Minibinder design against a phage tail assembly protein

The target is a phage tail assembly protein from Pseudomonadota, possibly a single domain of it: MTKTSIRKFMPKKNVIETSIEGFYIRALSIAESKAIAKAHSSLTKKDLASEKVSQDLTMKLFALACDATGESFEEFETFESIESLSVEEFNAFANAIKDALVPGSADKKN

The starting design is an 86-residue minibinder: MEIEEEDEEELIEEVKKLFNFYQKLINEALDKAIKDAKDDSDLFKILFIIALAGGMRFILLKRYLKAHGMKDERIREILKEFSEEN

The two are predicted to dock like this:
């Protein structure tokens, strides 16, 4: 008999709504947040000029996207699929992710 | 439908200017983010936005070069060279 999990008593869905119906963002665990914070603290301007680094970061961002049940979208599984998006589609999804992660970052301050 | 050599040099120089212009904007945004960020959460969010802009730059420039008849391997070589010059 295993001990009871605290997750039995909390909402199963661990997702954040976006402005696009049916499009959600995974809520990051504490471990995931720390890993991402550590990774971004080592980035340099030269890294951001690198296509490989830019692709890897783009993939990490789109990997947060999911449906209401937390299931990933097939279109975001590879960078090739992301590259096949129209500019309008890429911007809409990227902005939805940004707004869900950084509410108010689109304010006139930046 | 091969692109002429003289036209290719002009295209490469045009795209190089665009690549460097976007790099300058990204670098300025990074400097501002580091200066203005209050904690790692702010910096992480801003760095993801900068990375999206960087990824979009490569997608757009690749599509532009391909639309002008350049082959994929040549496009990769050119953009890799631009990246290494920064």
């Amino acid at each position: 008999m295993t001990k009871t999990s605290i997750r039995k008593f909390m909402p199963k869905k661990n997702v954040i709504e976006t402005s696009i119906e049916g499009f959600y963002i995974r809520a990051l665990s504490i471990a995931e947040s720390k890993a991402i914070a550590k990774a971004h603290s080592s980035l340099t301007k030269k890294d951001l000029a690198s296509e490989k680094v830019s692709q890897d970061l783009t993939m990490k961002l789109f990997a947060l996207a999911c449906d209401a049940t937390g299931e990933s979208f097939e279109e975001f599984e590879t960078f090739e699929s992301i590259e096949s998006l129209s500019v309008e589609e890429f911007n809409a999804f990227a902005n939805a992710i940004k707004d869900a992660l950084v509410p108010g970052s689109a304010d006139k301050k930046n | 439908m091969e692109i002429e050599e003289e036209d290719e040099e002009e295209l490469i120089e045009e795209v190089k200017k665009l690549f460097n212009f976007y790099q300058k904007l990204i670098n300025e945004a990074l400097d501002k983010a580091i200066k203005d960020a209050k904690d790692d959460s702010d910096l992480f969010k801003i760095l993801f936005i900068i990375a999206l802009a960087g990824g979009m730059r490569f997608i757009l420039l690749k599509r532009y070069l391909k639309a002008h008849g350049m082959k994929d391997e040549r496009i990769r070589e050119i953009l890799k060279e631009f990246s290494e010059e920064n």

The site on the target is mostly helical. It offers nonpolar side chains such as Leu48, Leu61, Phe62, Phe79, Phe90 and Ile97, along with polar and charged ones such as His40, Glu51, Glu83, Asn91 and Lys98. All structures and outcomes here are computed predictions, and none comes from a binding experiment. The starting design cannot be placed reliably on the target, and it serves as the first lead.

Round 1. I26Y/D40E/M56V scores below the starting design. The mutations put an aromatic ring in binder helix 1, and a longer acid and a β-branched valine in helix 2. Neither design has a dependable binding mode, so contacts cannot explain the drop.

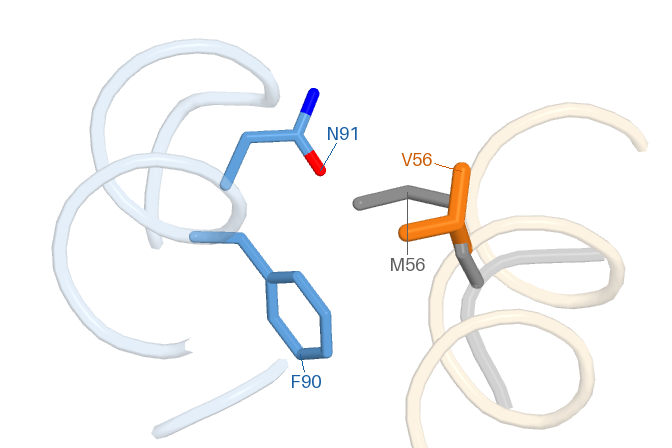
M56V near target Phe90 and Asn91, with the old side chain in gray, the new one in orange and target residues in blue. Dashes in these pictures mark polar contacts in a single prediction; the discussion ignores those that don't recur across predictions.

Round 2. K62T is predicted to diminish binding. Threonine removes a positive charge from helix 2 and suits a helix less well than lysine, but with the binder still unplaced, either explanation is a guess.

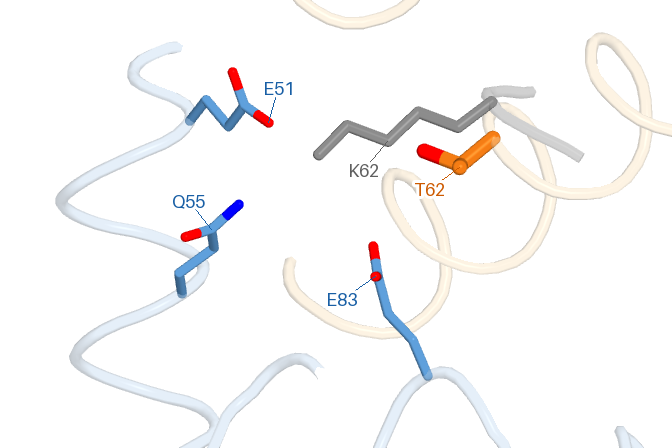
K62T with target Glu51, Gln55 and Glu83.

Round 3. K45R leaves the prediction about the same. This helix 2 position keeps its positive charge, the binder's placement remains uncertain, and the mutation is set aside.

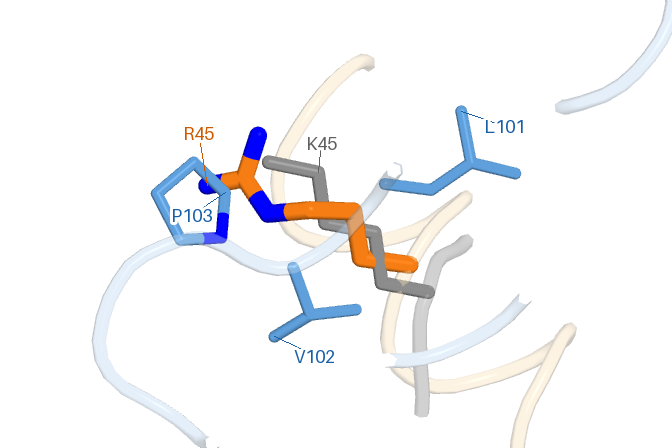
K45R with target Leu101, Val102 and Pro103.

Round 4. With L52Y/R57L/I59Y, the design scores below the current lead. Helix 2 takes on two bulky tyrosines and trades an arginine for leucine. No trustworthy interface emerges to show which change is responsible.

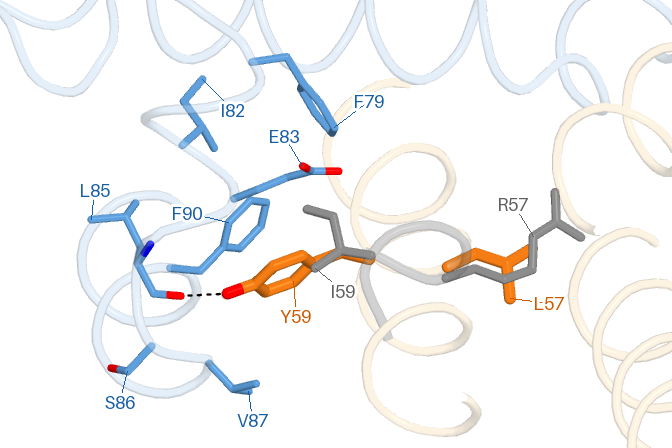
I59Y and R57L with target residues including Phe79, Glu83 and Phe90.

Round 5. D36N scores level with the current lead and is not kept. Turning this helix 1 acid into a neutral amide does not settle where the binder sits.

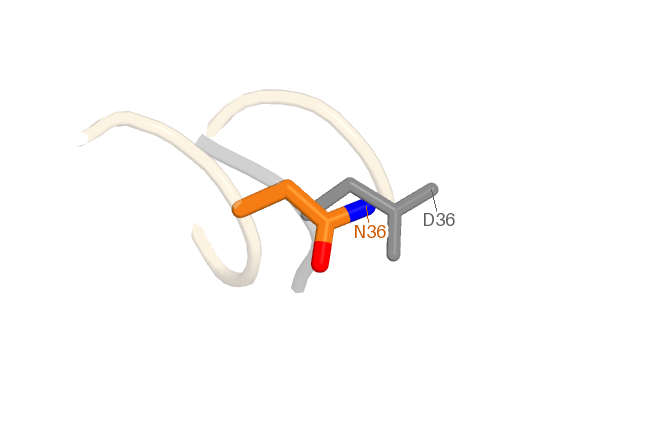
D36N, with no target residue near enough to draw.

Round 6. L43E/F44I/M56A makes little difference to predicted binding. Helix 2 gains an acid and loses hydrophobic bulk, still without a clear binding mode. The starting design remains the current lead.

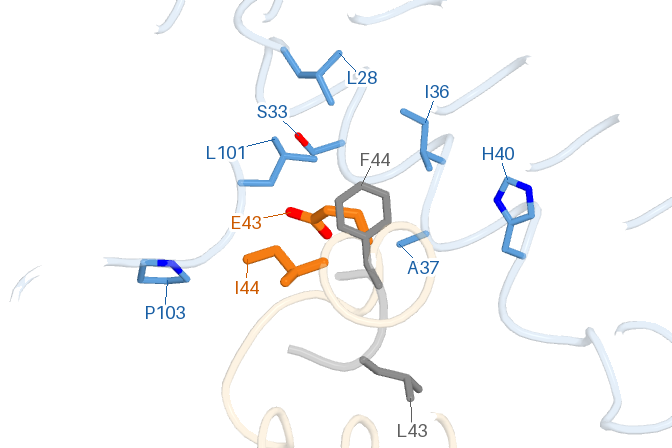
F44I and L43E with target residues including Ile36, Ala37, His40 and Leu101.

Round 7. M56K is predicted to boost binding and gives a new lead. The binder now has a defined position, with Lys56 in helix 2 lying against target Phe90 and hydrogen bonding to target Asn91. Lysine probably suits this spot because its carbon chain can cover the ring while its amine reaches the polar neighbour. Methionine cannot donate that bond, nor can the valine and alanine tried earlier in combinations.

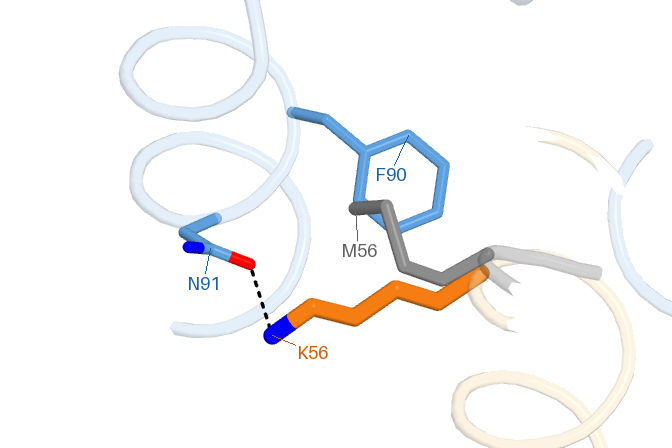
M56K with target Phe90 and Asn91.

Round 8. The modelled interface deteriorates with F58H. In the current lead, Phe58 of helix 2 rests on target Ser50, Glu51 and Ser54, whereas with histidine the binder loses its defined position. Although these target residues are polar, they seem to favor a broad nonpolar ring over a smaller, polar one.

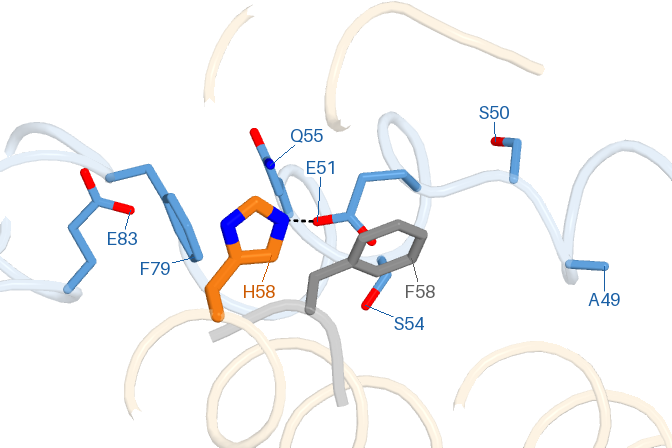
F58H with target residues including Ser50, Glu51 and Ser54.

Round 9. F48W/N86H scores about even with the current lead and is not carried forward. Binder Phe48, in helix 2, contacts target Leu61, Ile97, Lys98 and Leu101; tryptophan keeps Leu61 but otherwise turns to Ile36, Lys60 and Leu64. At the binder's C-terminus, His86 rests on target Ala49, which asparagine only grazed. Other contacts come and go, with binder Leu30 and Ile50 both leaving target Leu48, so gains and losses may cancel.

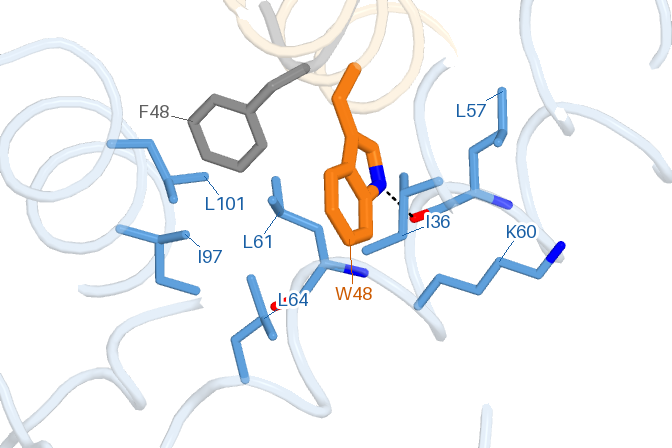
F48W with target residues including Ile36, Lys60, Leu61 and Leu64.

Round 10. F58K scores far below the current lead. The ring's packing on target Ser50, Glu51 and Ser54 disappears, and the binding mode again becomes uncertain. Lysine could in principle pair with target Glu51, but a flexible charged chain appears to be a poor substitute for the flat phenyl surface.

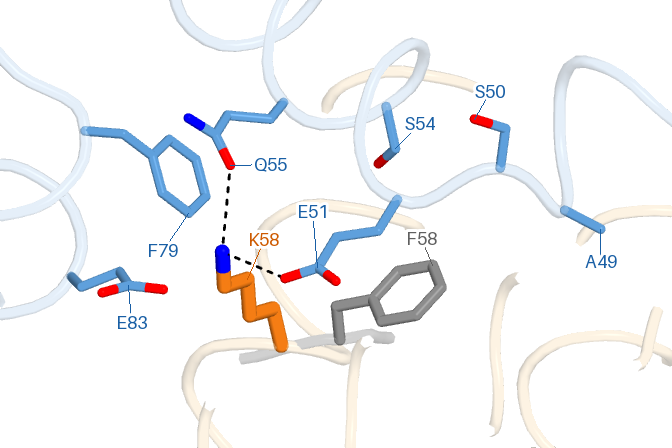
F58K with target residues including Ser50, Glu51, Ser54 and Glu83.

Round 11. L52I/I59R is predicted to diminish binding sharply. Two helix 2 positions change: Leu52, which touches target Leu61 and Ala94, and Ile59, which sits against target Phe79, Glu83 and Phe90. The mutant can no longer be placed reliably. A long, charged arginine may fit badly beside the two rings, or β-branching may spoil the fit at binder position 52; the round does not separate these effects.

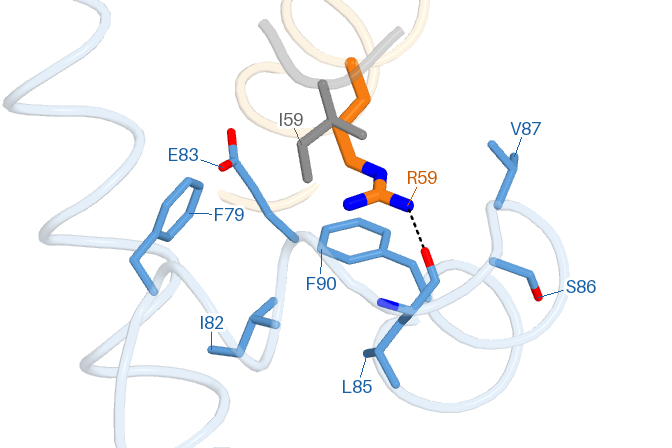
I59R with target residues including Phe79, Glu83 and Phe90.

Round 12. With I26L/L52F, the modelled interface improves greatly, and both mutations join the current lead. Binder Leu26 touches target Leu48 just as isoleucine did. Binder Phe52 keeps leucine's contacts with target Leu61 and Ala94 and extends to Phe62, Phe90, Ile97 and Lys98. Nearby, binder Leu47, Phe48 and Ile50 pick up target Leu61, Val102 and Leu43, respectively. Better filling of a hydrophobic pocket by Phe52 is the likeliest cause, although that mutation is not tested alone.

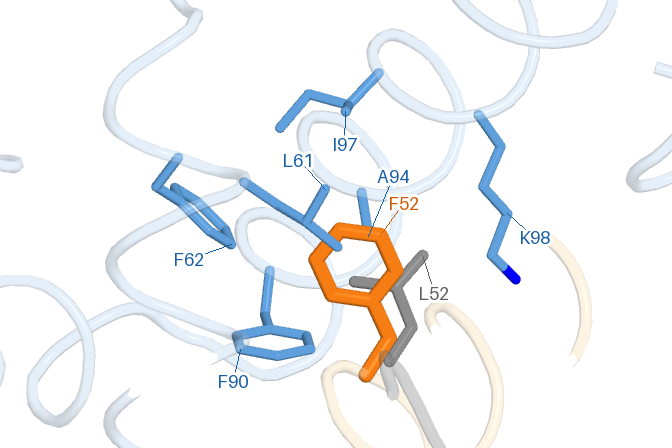
L52F with target Leu61, Phe62, Phe90, Ala94, Ile97 and Lys98.

Round 13. F44H scores below the current lead. Phe44, early in binder helix 2, spans target Leu28, Ser33, Ile36, Leu101 and Val102, while histidine reaches only Ala37. Binder Leu47 also loses target Leu61. The polar ring presumably covers this largely nonpolar patch less well, and new contacts from binder Lys45 and Phe48 do not appear to compensate.

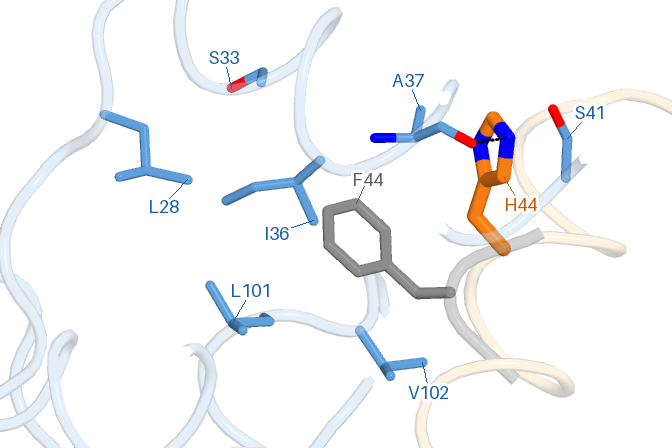
F44H with target residues including Leu28, Ile36, Ala37 and Leu101.

Round 14. K45R/I49D/G54S is predicted to boost binding, and all three helix 2 mutations are carried forward. The old residues had little or no contact with the target. Now binder Arg45 lies along target Lys98, Val102 and Ser105, hydrogen bonding to the last, and binder Asp49 forms a salt bridge with target Lys98. Binder Ser54 hydrogen bonds to the target's own Ser54 and to the backbone of target Leu48. Meanwhile, binder Phe44 shifts onto target Ala37, His40 and Ser41, and binder Leu26 leaves target Leu48. The new polar pairs plausibly explain the gain, but none can be singled out. K45R alone was neutral in round 3, before the binder had a defined position.

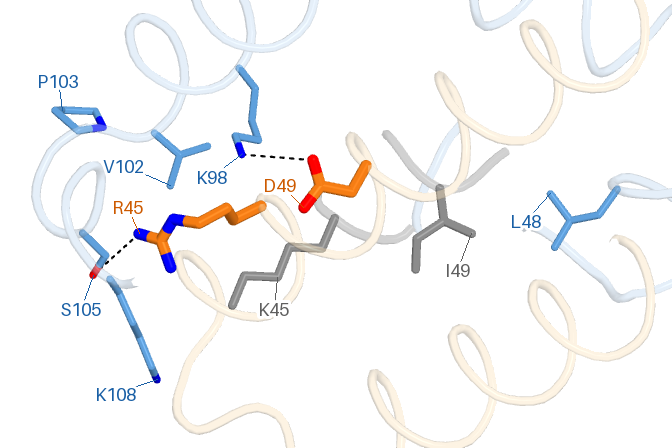
K45R and I49D with target residues including Lys98, Val102 and Ser105.

Round 15. L47K makes the modelled interface deteriorate severely. Like leucine, the lysine in helix 2 rests on target His40, and it even adds a hydrogen bond to the backbone of target Ser41. These local contacts do not explain the drop. Partial burial of a charge may contribute, as may looser packing elsewhere: binder Leu30, Phe44 and Phe52 lose target Lys45, Ser41 and Ile97, respectively.

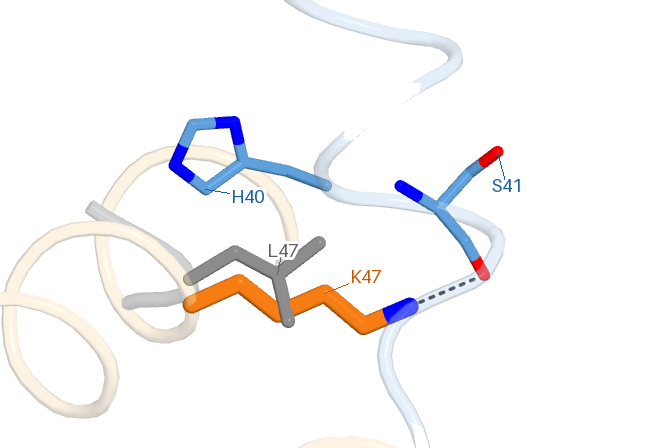
L47K with target His40 and Ser41.

Round 16. L30I/I59A/R63E is predicted to diminish binding. In helix 1, Leu30 touches target Thr44, Lys45 and Leu48, of which isoleucine keeps only Leu48. In helix 2, Ala59 merely brushes the target where isoleucine fitted against Phe79, Glu83 and Phe90. Binder Glu63 cannot donate arginine's hydrogen bonds to the backbone of target Glu83 and Leu85. The whole binder shifts, and any of these losses could contribute.

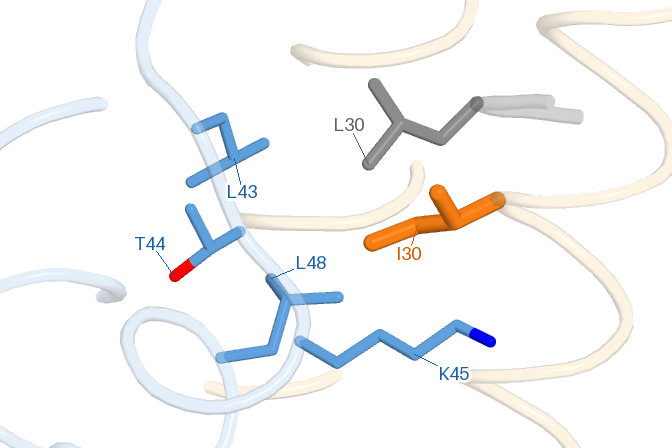
L30I with target Leu43, Thr44, Lys45 and Leu48.

Round 17. The L47M/A51R design scores far below the current lead. Binder Met47 keeps target His40 and adds Leu43. One turn along helix 2, Ala51 touches target Leu57 and makes a backbone hydrogen bond to target Thr58. Arginine loses that bond while reaching target Leu61 and hydrogen bonding to target His40. Fitting a large charged group into an alanine's space may cost more than the added contacts return, though methionine could share the blame.

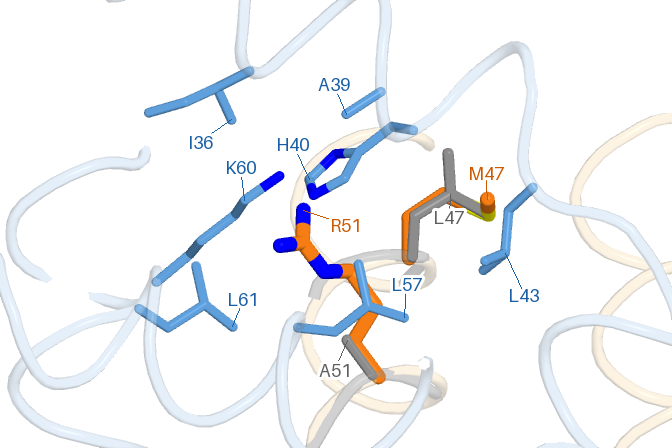
A51R and L47M with target residues including His40, Leu43, Leu57 and Leu61.

Round 18. With F19I/F52L, the modelled interface deteriorates greatly. Phe19 in binder helix 1 only grazes target Ala49, and isoleucine makes no lasting contact. Binder Leu52 retains target Leu61 and Ala94 but gives up Phe62, Phe90 and Ile97. This mirrors round 12 and again suggests that the pocket favors phenylalanine, although F19I might also disturb the binder's own fold.

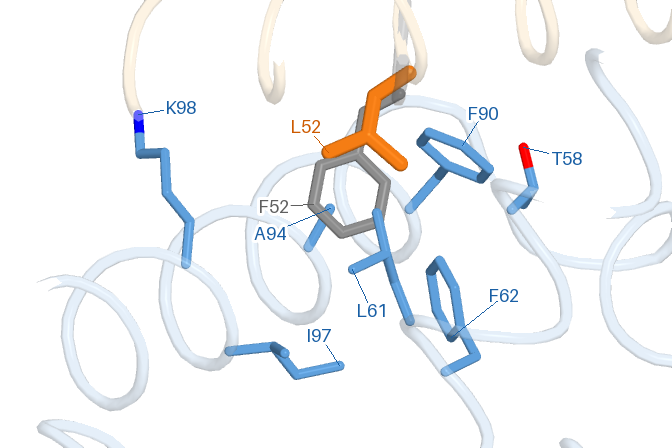
F52L with target residues including Leu61, Phe62, Phe90 and Ile97.

The best design overall comes from round 14 and carries I26L/K45R/I49D/L52F/G54S/M56K. It scores far above the starting design, and its interface is predicted with confidence. Its sequence is: MEIEEEDEEELIEEVKKLFNFYQKLLNEALDKAIKDAKDDSDLFRILFDIAFASGKRFILLKRYLKAHGMKDERIREILKEFSEEN

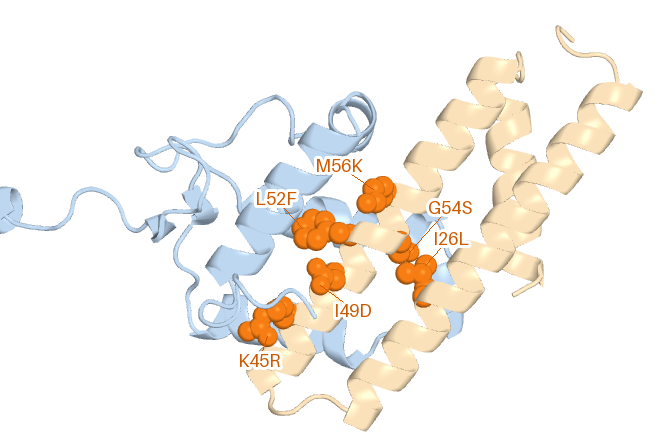
The final complex, with the target in pale blue, the binder in pale orange and side chains that differ from the start as orange spheres.

Against this target, the predictions favor a binder whose second helix carries most of the interface on a hydrophobic face. They favor phenylalanine at binder position 52, in the pocket around target Leu61, Phe62, Phe90 and Ile97, and also at positions 44 and 58. Binder position 48 appears to accept either phenylalanine or tryptophan. Between the rings, the preferred binder residues are aliphatic Leu47 and Ile59 and a small Ala51, though the evidence at 48, 51, 52 and 59 comes from combined mutations.

Around that face, the predictions favor polar side chains with specific partners: binder Lys56 for target Phe90 and Asn91 and, as a group, binder Arg45, Asp49 and Ser54 for target Ser105, Lys98 and Ser54. In the final model, binder Lys62 also pairs with target Glu51 and Glu83, binder Arg63 holds the target backbone, and Leu30 and Asp31 of helix 1 engage target Lys45. The predictions disfavor histidine at binder positions 44 and 58, positive charge at 47 and 58 and probably at 51 and 59, and most likely smaller side chains at 52 and 59. An extra hydrogen bond does not appear to repay placing a charge in the hydrophobic face.